Interviewer: The target is a DUF4926 domain-containing protein from Paenibacillaceae, or possibly one domain of it: MERSIIVKFEIFDVVRLLKDFDDEGVLTGEVATIVEVYTLPREGYELEFVGEGGITKALFAVGPDDIELCI

The starting binder is a nanobody, numbered sequentially along its chain rather than by an antibody scheme: QVQLQESGGGLVQPGGSLRLSCSASGSIDSIYLMGWYRQALGKQRELVANIIRSGRARYIDSVKGRFTISRDNAKNMVYLQMNSLKPEDTAVYFCNAIASNRDLGGRPGAYWGQGTQVTVSS

Modelled complex:
């Protein structure tokens, strides 16, 4: 069986959150960059949030419905 | 307002090297992504390399091992070191940034430079 998965976003897309992630300290509307795209166990996107001084503020995976493109 | 300014293009022989520079200035909060695109005569603009704020970079296959992208976050600069240049690298090279513009309430936008010509010819 062919393993072909269509992903909604690409690595290095700039996105904003569509919901709060209180445990990660980030809120709806905060901007991130996709640094990894996952297909297993399901479609996911590793987000990097950069805070003051260019320091990584948060780094965690979300689903495709948790984000939208910043264009 | 955000402005991008390229420099470092020119004429070089095959096997030669060039270093492109691009500065971003203006009402910038954050620059999320900087990169270089190129457009050869009669072709569509294509990505060459881009680099995120943490320093992780991507390259198209045809330039891997020959080109190196880097950025200086403190100076809002991005660079493209181009080694082992080939005639097929001939193009106008454009700087690109995805950045938060302070004048637009911090909304991310895409910004482009005017381009710098790179010509690789005998």
């Amino acid at each position: 069986m062919e393993r072909s998965i269509i992903v909604k976003f690409e690595i290095f897309d700039v996105v904003r959150l569509l919901k709060d992630f209180d445990d990660e300290g980030v809120l709806t509307g905060e901007v991130a960059t996709i640094v990894e795209v996952y297909t297993l166990p399901r479609e996911g996107y590793e987000l990097e949030f950069v805070g003051e001084g260019g320091i990584t503020k948060a780094l965690f995976a979300v689903g495709p419905d948790d984000i939208e493109l910043c264009i | 307002q955000v402005q991008l300014q390229e420099s470092g293009g020119g004429l070089v022989q095959p096997g030669g090297s060039l270093r492109l520079s691009c500065s971003a200035s203006g009402s910038i909060d954050s620059i999320y992504l900087m990169g270089w695109y190129r457009q050869a005569l009669g072709k569509q603009r294509e990505l060459v390399a881009n680099i995120i704020r943490s320093g992780r970079a991507r390259y198209i296959d045809s330039v891997k091992g020959r080109f190196t992208i880097s950025r200086d976050n403190a100076k809002n600069m991005v660079y493209l070191q181009m080694n082992s240049l080939k005639p097929e690298d001939t193009a106008v090279y454009f700087c690109n940034a995805i950045a938060s513009n302070r004048d637009l309430g911090g909304r991310p936008g895409a910004y482009w430079g005017q381009g710098t010509q790179v010509t690789v010819s005998s």

Where do they meet?

Designer: On a largely hydrophobic stretch of the target's strands and nearby loops. The binder's L33, N50, I52, R56 and R58 gather around target F12, while its Y32, I98 and P108 cover target V14, V31 and C70 between them. Every structure and binding effect here is a prediction, not a measurement.

Interviewer: Take Y32D/R58H. In CDR1, Y32 rests on target V14 and V31. In CDR2, R58 lies against target I11 and F12 and hydrogen-bonds to the I11 backbone. Does the pair help or harm predicted binding?

Designer: It harms it greatly, and the mutant cannot be placed reliably on the target. A charge against valines could be costly, as could losing arginine's reach, but the effects can't be separated. The starting design remains our baseline.

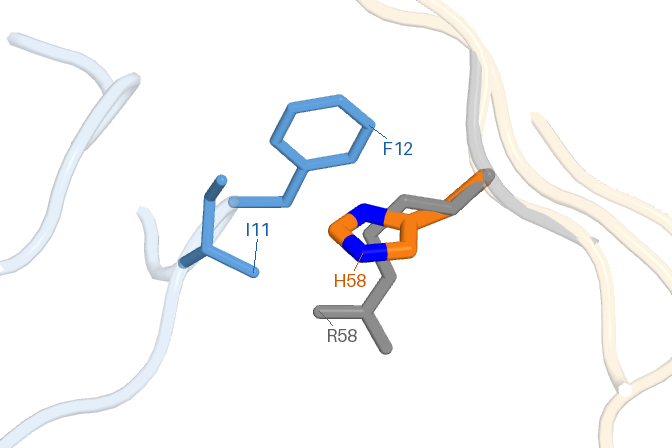
R58H near target I11 and F12, with the mutant laid onto the earlier pose, the old side chain gray, the new one orange and target residues blue. In every panel, a dashed line is a polar contact in that particular model; the text follows the consensus of the predictions, so the two can differ.

Interviewer: P108, in CDR3, touches target V31 and C70. If the binder carried P108V, would predicted binding get stronger?

Designer: Yes, it would, and this becomes the baseline. Valine touches C70 but no longer V31, so the contacts don't explain the gain. Freeing the loop from proline's constraint may help.

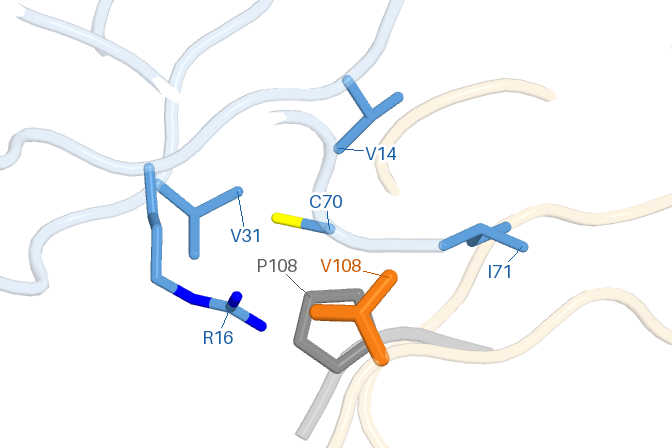
P108V with target V14, R16, V31, C70 and I71.

Interviewer: Will Y32F/R53A let the binder engage more strongly? Y32 sits on those target valines, and R53, in CDR2, leans on target V50.

Designer: Yes, more strongly in the prediction, so both substitutions carry forward. F32 keeps V14 and V31, and A53 keeps V50. The backbones of binder A53 and S54 now hydrogen-bond to target E48, binder I52 reaches target V35, and framework N73 bonds to the backbone of target G54. A smaller residue 53 may let CDR2 settle closer, though neither substitution can take sole credit.

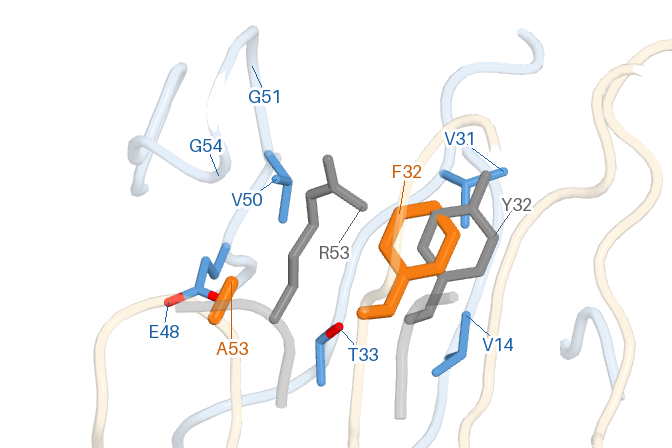
Y32F/R53A with target residues including V14, V31, E48 and V50.

Interviewer: F32 now covers target V14 and V31. Does F32I give better predicted affinity than the baseline?

Designer: No, far poorer, so F32 stays. Isoleucine reaches only V31. Binder I52 picks up target T33, but L33 loses target F12 and A53 loses its bond to target E48. The ring's breadth seems to matter beyond hydrophobicity alone.

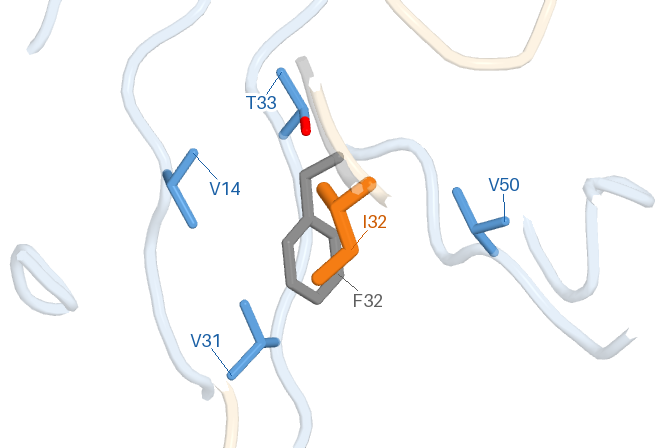
F32I with target V14, V31, T33 and V50.

Interviewer: N50, in CDR2, touches target F12. Does N50T leave predicted binding unchanged?

Designer: No, it goes down, and we keep N50. Threonine still touches F12, but the bonds from binder A53 to target E48 and from binder N73 to target G54 disappear. Asparagine may help position CDR2 in a way branched threonine can't.

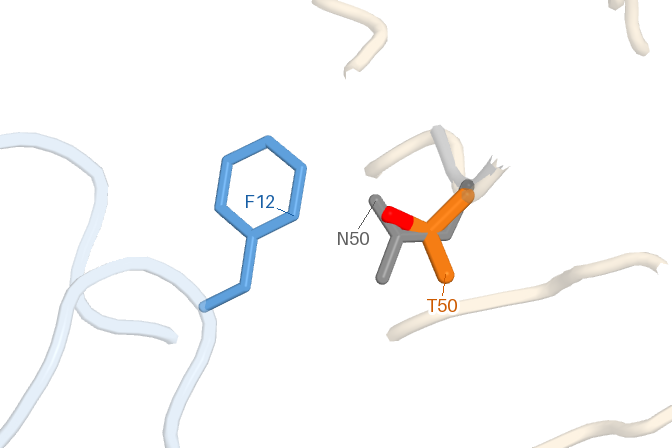
N50T beside target F12.

Interviewer: In A53Q/I98W, the alanine being replaced touches target V50 and bonds to E48, and the CDR3 isoleucine touches target V14. Tell me plainly, does it help or harm?

Designer: It harms predicted binding badly, with no trustworthy arrangement of the complex, so the baseline stands. Both side chains grow, and either might crowd the interface.

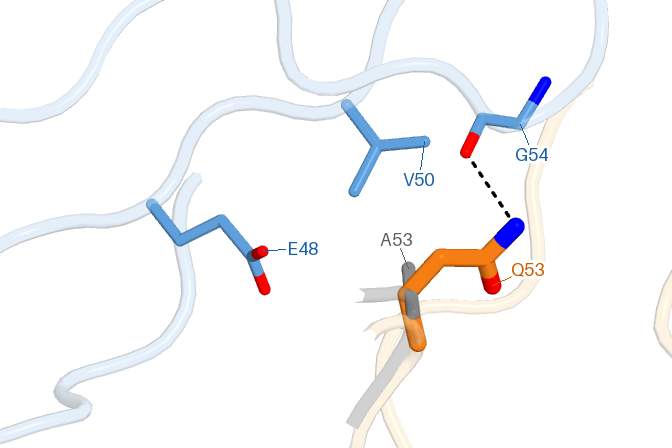
A53Q with target E48, V50 and G54.

Interviewer: S30, in CDR1, only grazes target V50. With S30K, would binding get stronger?

Designer: Yes, it is predicted to, and K30 joins the baseline. Lysine lies along V50 and hydrogen-bonds to its backbone, and binder F32 now reaches V50 too. A long hydrocarbon stem with an amine tip can plausibly do both jobs where serine falls short.

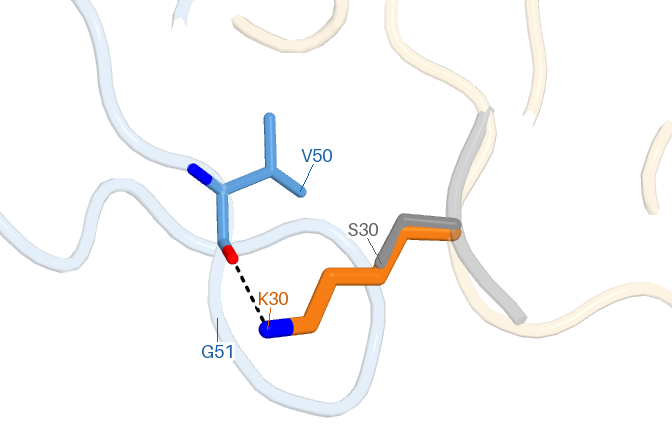
S30K with target V50 and G51.

Interviewer: N101, in CDR3, has no lasting contact with the target. Will N101D let the binder engage more strongly?

Designer: No, about as strongly in the model, so N101 stays. Aspartate finds no steady partner either, which probably makes its charge unimportant.

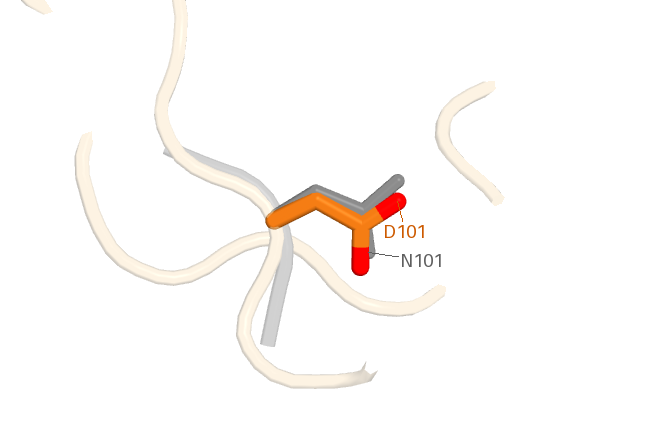
N101D, with no target residue close enough to draw.

Interviewer: I52, in CDR2, fits against target F12, V35 and E48. Does I52L improve on the baseline's affinity?

Designer: No, predicted affinity is poorer, and I52 remains. Leucine keeps F12 and V35 but trades E48 for T33, and neighbouring A53 loses its bond to E48. The two side chains are the same size, so the branch position likely matters.

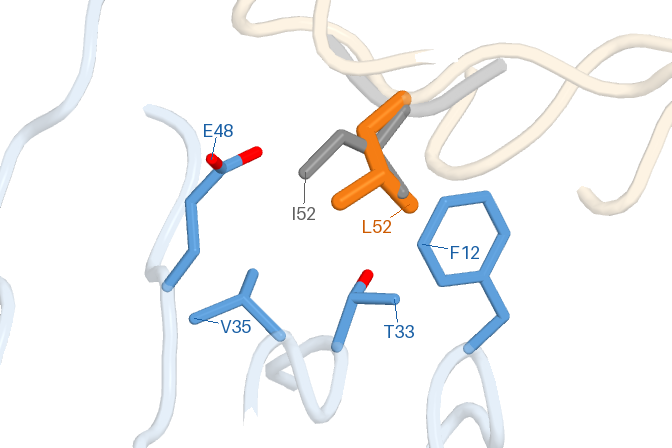
I52L with target F12, T33, V35 and E48.

Interviewer: In the baseline, I98 touches target V14 and I71. Does I98V leave binding unchanged?

Designer: Yes, essentially unchanged in the prediction. Valine keeps both contacts, so the extra carbon seems dispensable. With nothing gained, I98 stays.

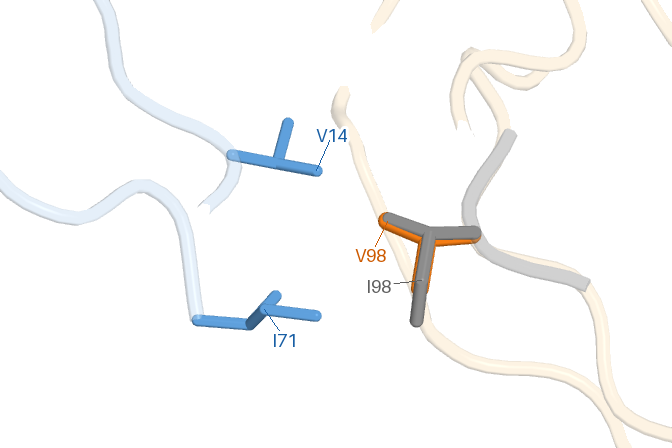
I98V with target V14 and I71.

Interviewer: A110, in CDR3, just brushes target I71. Does A110E help or harm predicted binding?

Designer: Neither, really, and it isn't adopted. Glutamate also only brushes I71, and at this edge its charge can probably stay in water.

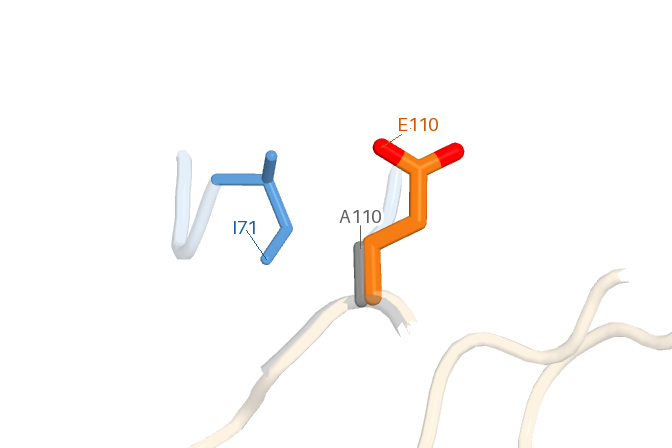
A110E beside target I71.

Interviewer: R56, in CDR2, forms a salt bridge with target E36 and a hydrogen bond to the backbone of target V35. If the binder carried R56L, would binding strengthen?

Designer: No, predicted binding would stay about the same, so R56 is retained. Leucine gives up both polar links and rests on target F12. That contact may compensate, or the links may be worth little against competing water.

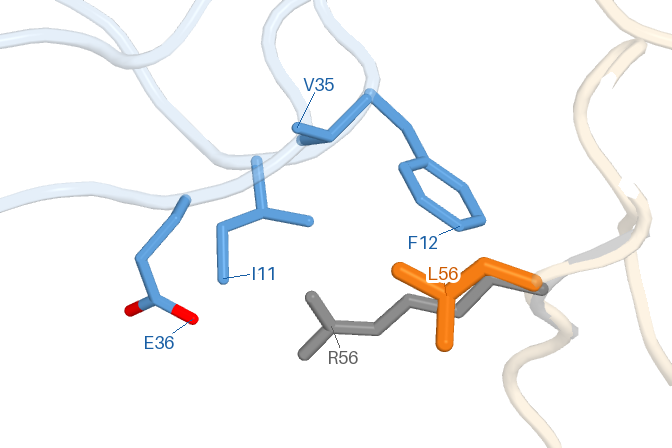
R56L with target I11, F12, V35 and E36.

Interviewer: N50 touches target F12, and R58 lies against target I11 and F12. Will N50D/R58L let the binder engage more strongly?

Designer: No, far less strongly by prediction, and both are dropped. The binder docks differently, with D50 forming a salt bridge to target R16 and L58 leaning on that same arginine. The original fit around F12 is presumably disfavored, but I can't assign that to either substitution.

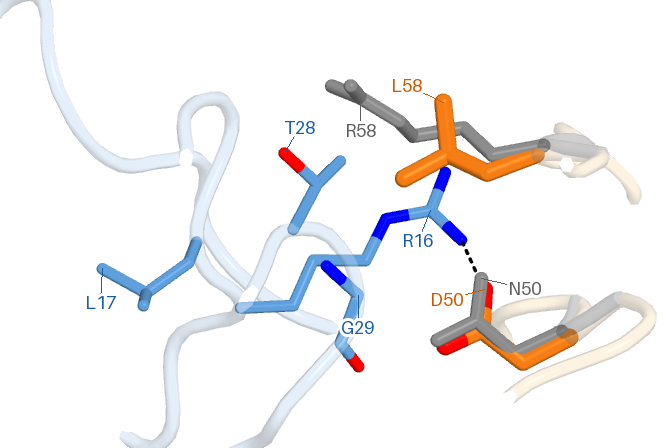
N50D/R58L near target R16, L17, T28 and G29, with the baseline binder laid onto the mutant's pose.

Interviewer: A53 touches target V50, and its backbone bonds to target E48. Does A53K give better affinity than the baseline?

Designer: No, much poorer predicted affinity, so alanine stays. Lysine touches target V50 and G54, but the backbones of binder residues 53 and 54 both let go of E48. Binder F32 also loses target V50, and N73 loses target G54. The long side chain probably props the loop away.

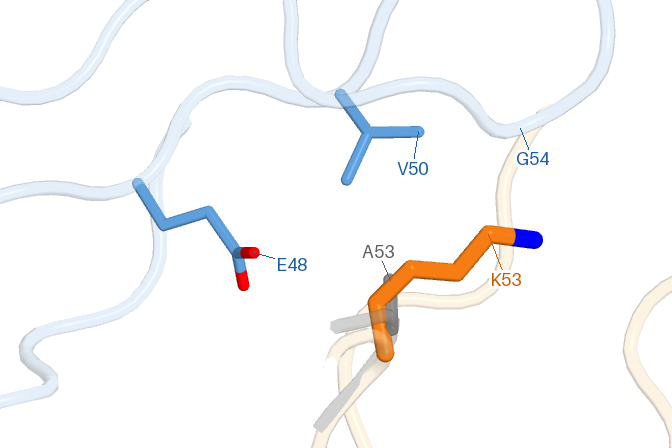
A53K with target E48, V50 and G54.

Interviewer: Does A53Q alone, replacing that same alanine beside V50 and E48, leave predicted binding unchanged?

Designer: No, it falls steeply, and the baseline holds. Glutamine touches target V50 and G54 but lacks the backbone bond to E48. It is neutral, which points to size rather than charge. This substitution could account for the A53Q/I98W result, leaving tryptophan's own effect unknown.

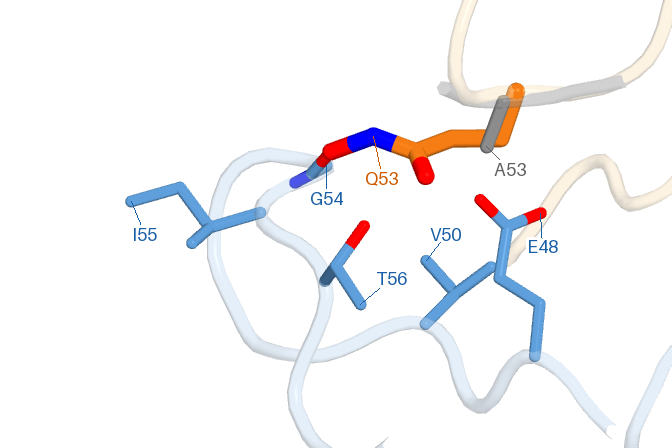
A53Q with target E48, V50, G54, I55 and T56.

Interviewer: I51, in CDR2, makes only glancing contact with target F12. Does I51V help or harm?

Designer: Neither, in the prediction, so we keep I51. Valine has no steady contact with the target, and the one lost was probably too faint to matter.

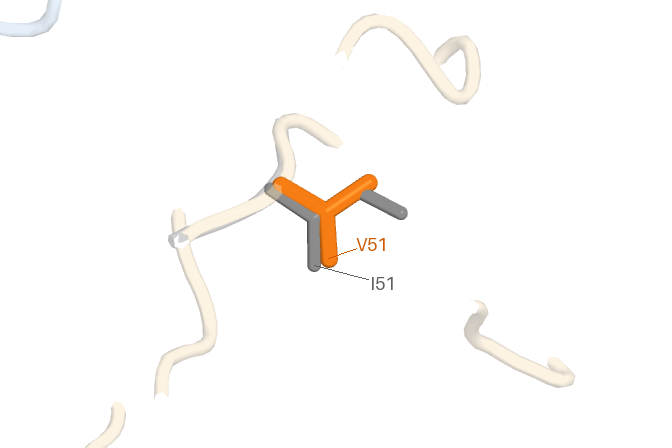
I51V, with no target residue near enough to show.

Interviewer: Back to A110, which skims target I71. With A110Y, would predicted binding get stronger?

Designer: No, it would weaken, and A110 remains. Tyrosine makes fuller contact with I71, so the contacts don't explain the loss. Since glutamate is tolerated, the rigid ring may be awkward for the loop.

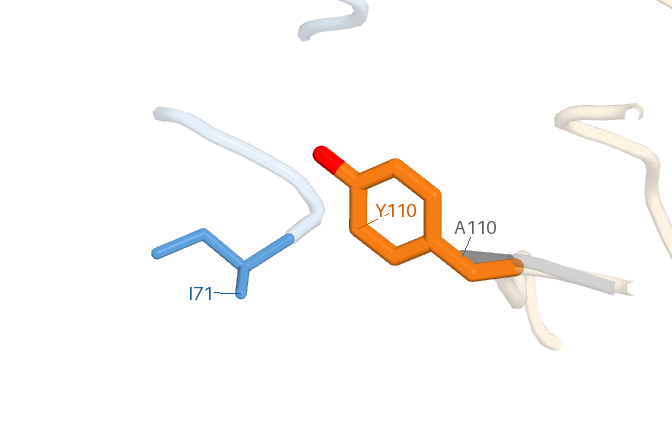
A110Y beside target I71.

Interviewer: Will A53L, a larger hydrophobic residue where alanine meets target V50 and E48, let the binder engage more strongly?

Designer: No, far less strongly in the model, so it is set aside. Leucine touches target E48, V50, G54 and I55, yet its backbone bond to E48 is gone and binder N73 loses target G54. As with lysine and glutamine, bulk appears to cost more than the added contact repays.

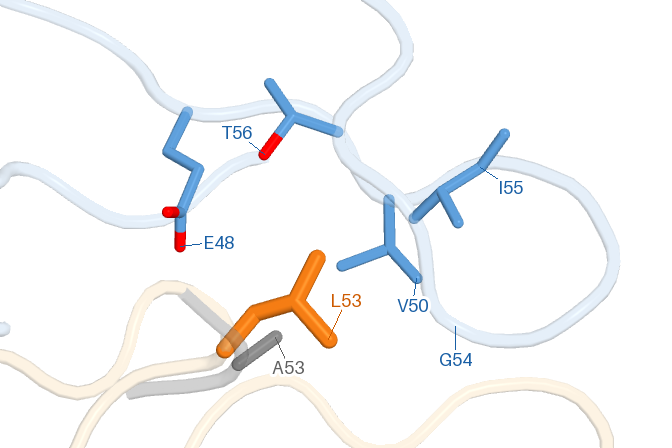
A53L with target E48, V50, G54, I55 and T56.

Interviewer: R56 still holds target E36 and the V35 backbone. Does R56Y give better predicted affinity than the baseline?

Designer: No, about equal, and R56 stays. Like leucine, tyrosine exchanges the polar links for contact with target F12, suggesting that either kind of interaction serves here.

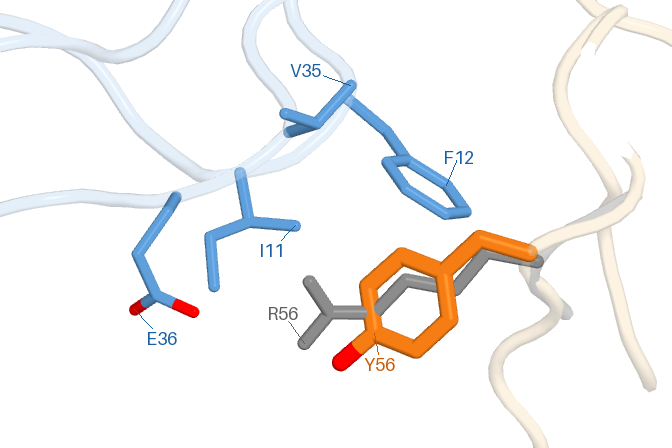
R56Y with target I11, F12, V35 and E36.

Interviewer: Which design comes out best overall?

Designer: The one carrying S30K/Y32F/R53A/P108V. It is predicted to bind far better than the start, with a confidently modelled interface. Its sequence is: QVQLQESGGGLVQPGGSLRLSCSASGSIDKIFLMGWYRQALGKQRELVANIIASGRARYIDSVKGRFTISRDNAKNMVYLQMNSLKPEDTAVYFCNAIASNRDLGGRVGAYWGQGTQVTVSS

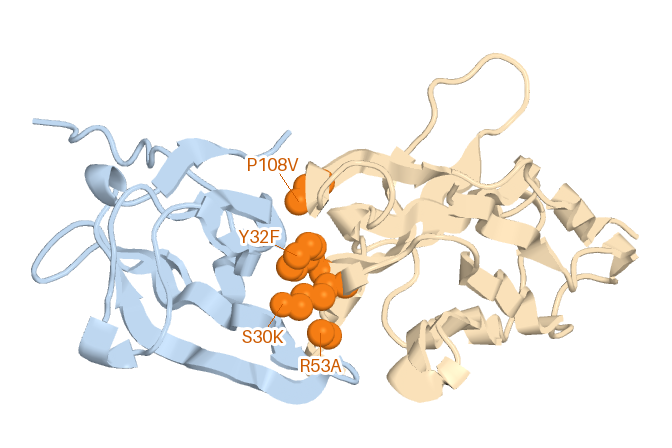
The whole final complex, with the target pale blue, the binder pale orange and side chains that differ from the start as orange spheres.

Interviewer: So what does this target want from a binder?

Designer: The predictions favor well-shaped hydrophobic cover and a close approach by CDR2. On the binder, that means an aromatic ring at 32 over target V14, V31 and V50, and lysine at 30 reaching the V50 backbone. Around target F12, they favor asparagine over threonine at 50 and isoleucine over leucine at 52, alongside L33 and R58, neither of which is tested alone. Position 53 should be small, apparently so that its backbone and S54 can bond to target E48. In CDR3, valine at 108 and isoleucine or valine at 98 cover target V14, V31, C70 and I71 between them.

There is latitude at binder position 56, where the salt bridge is replaceable, and for conservative changes at 51 and 101. The predictions argue against bulk at 53, isoleucine at 32, tyrosine at 110, and the pairs Y32D/R58H and N50D/R58L. Extra contact is no gain in itself, and the substitutions predicted to weaken binding often break the backbone bond from binder residue 53 to target E48.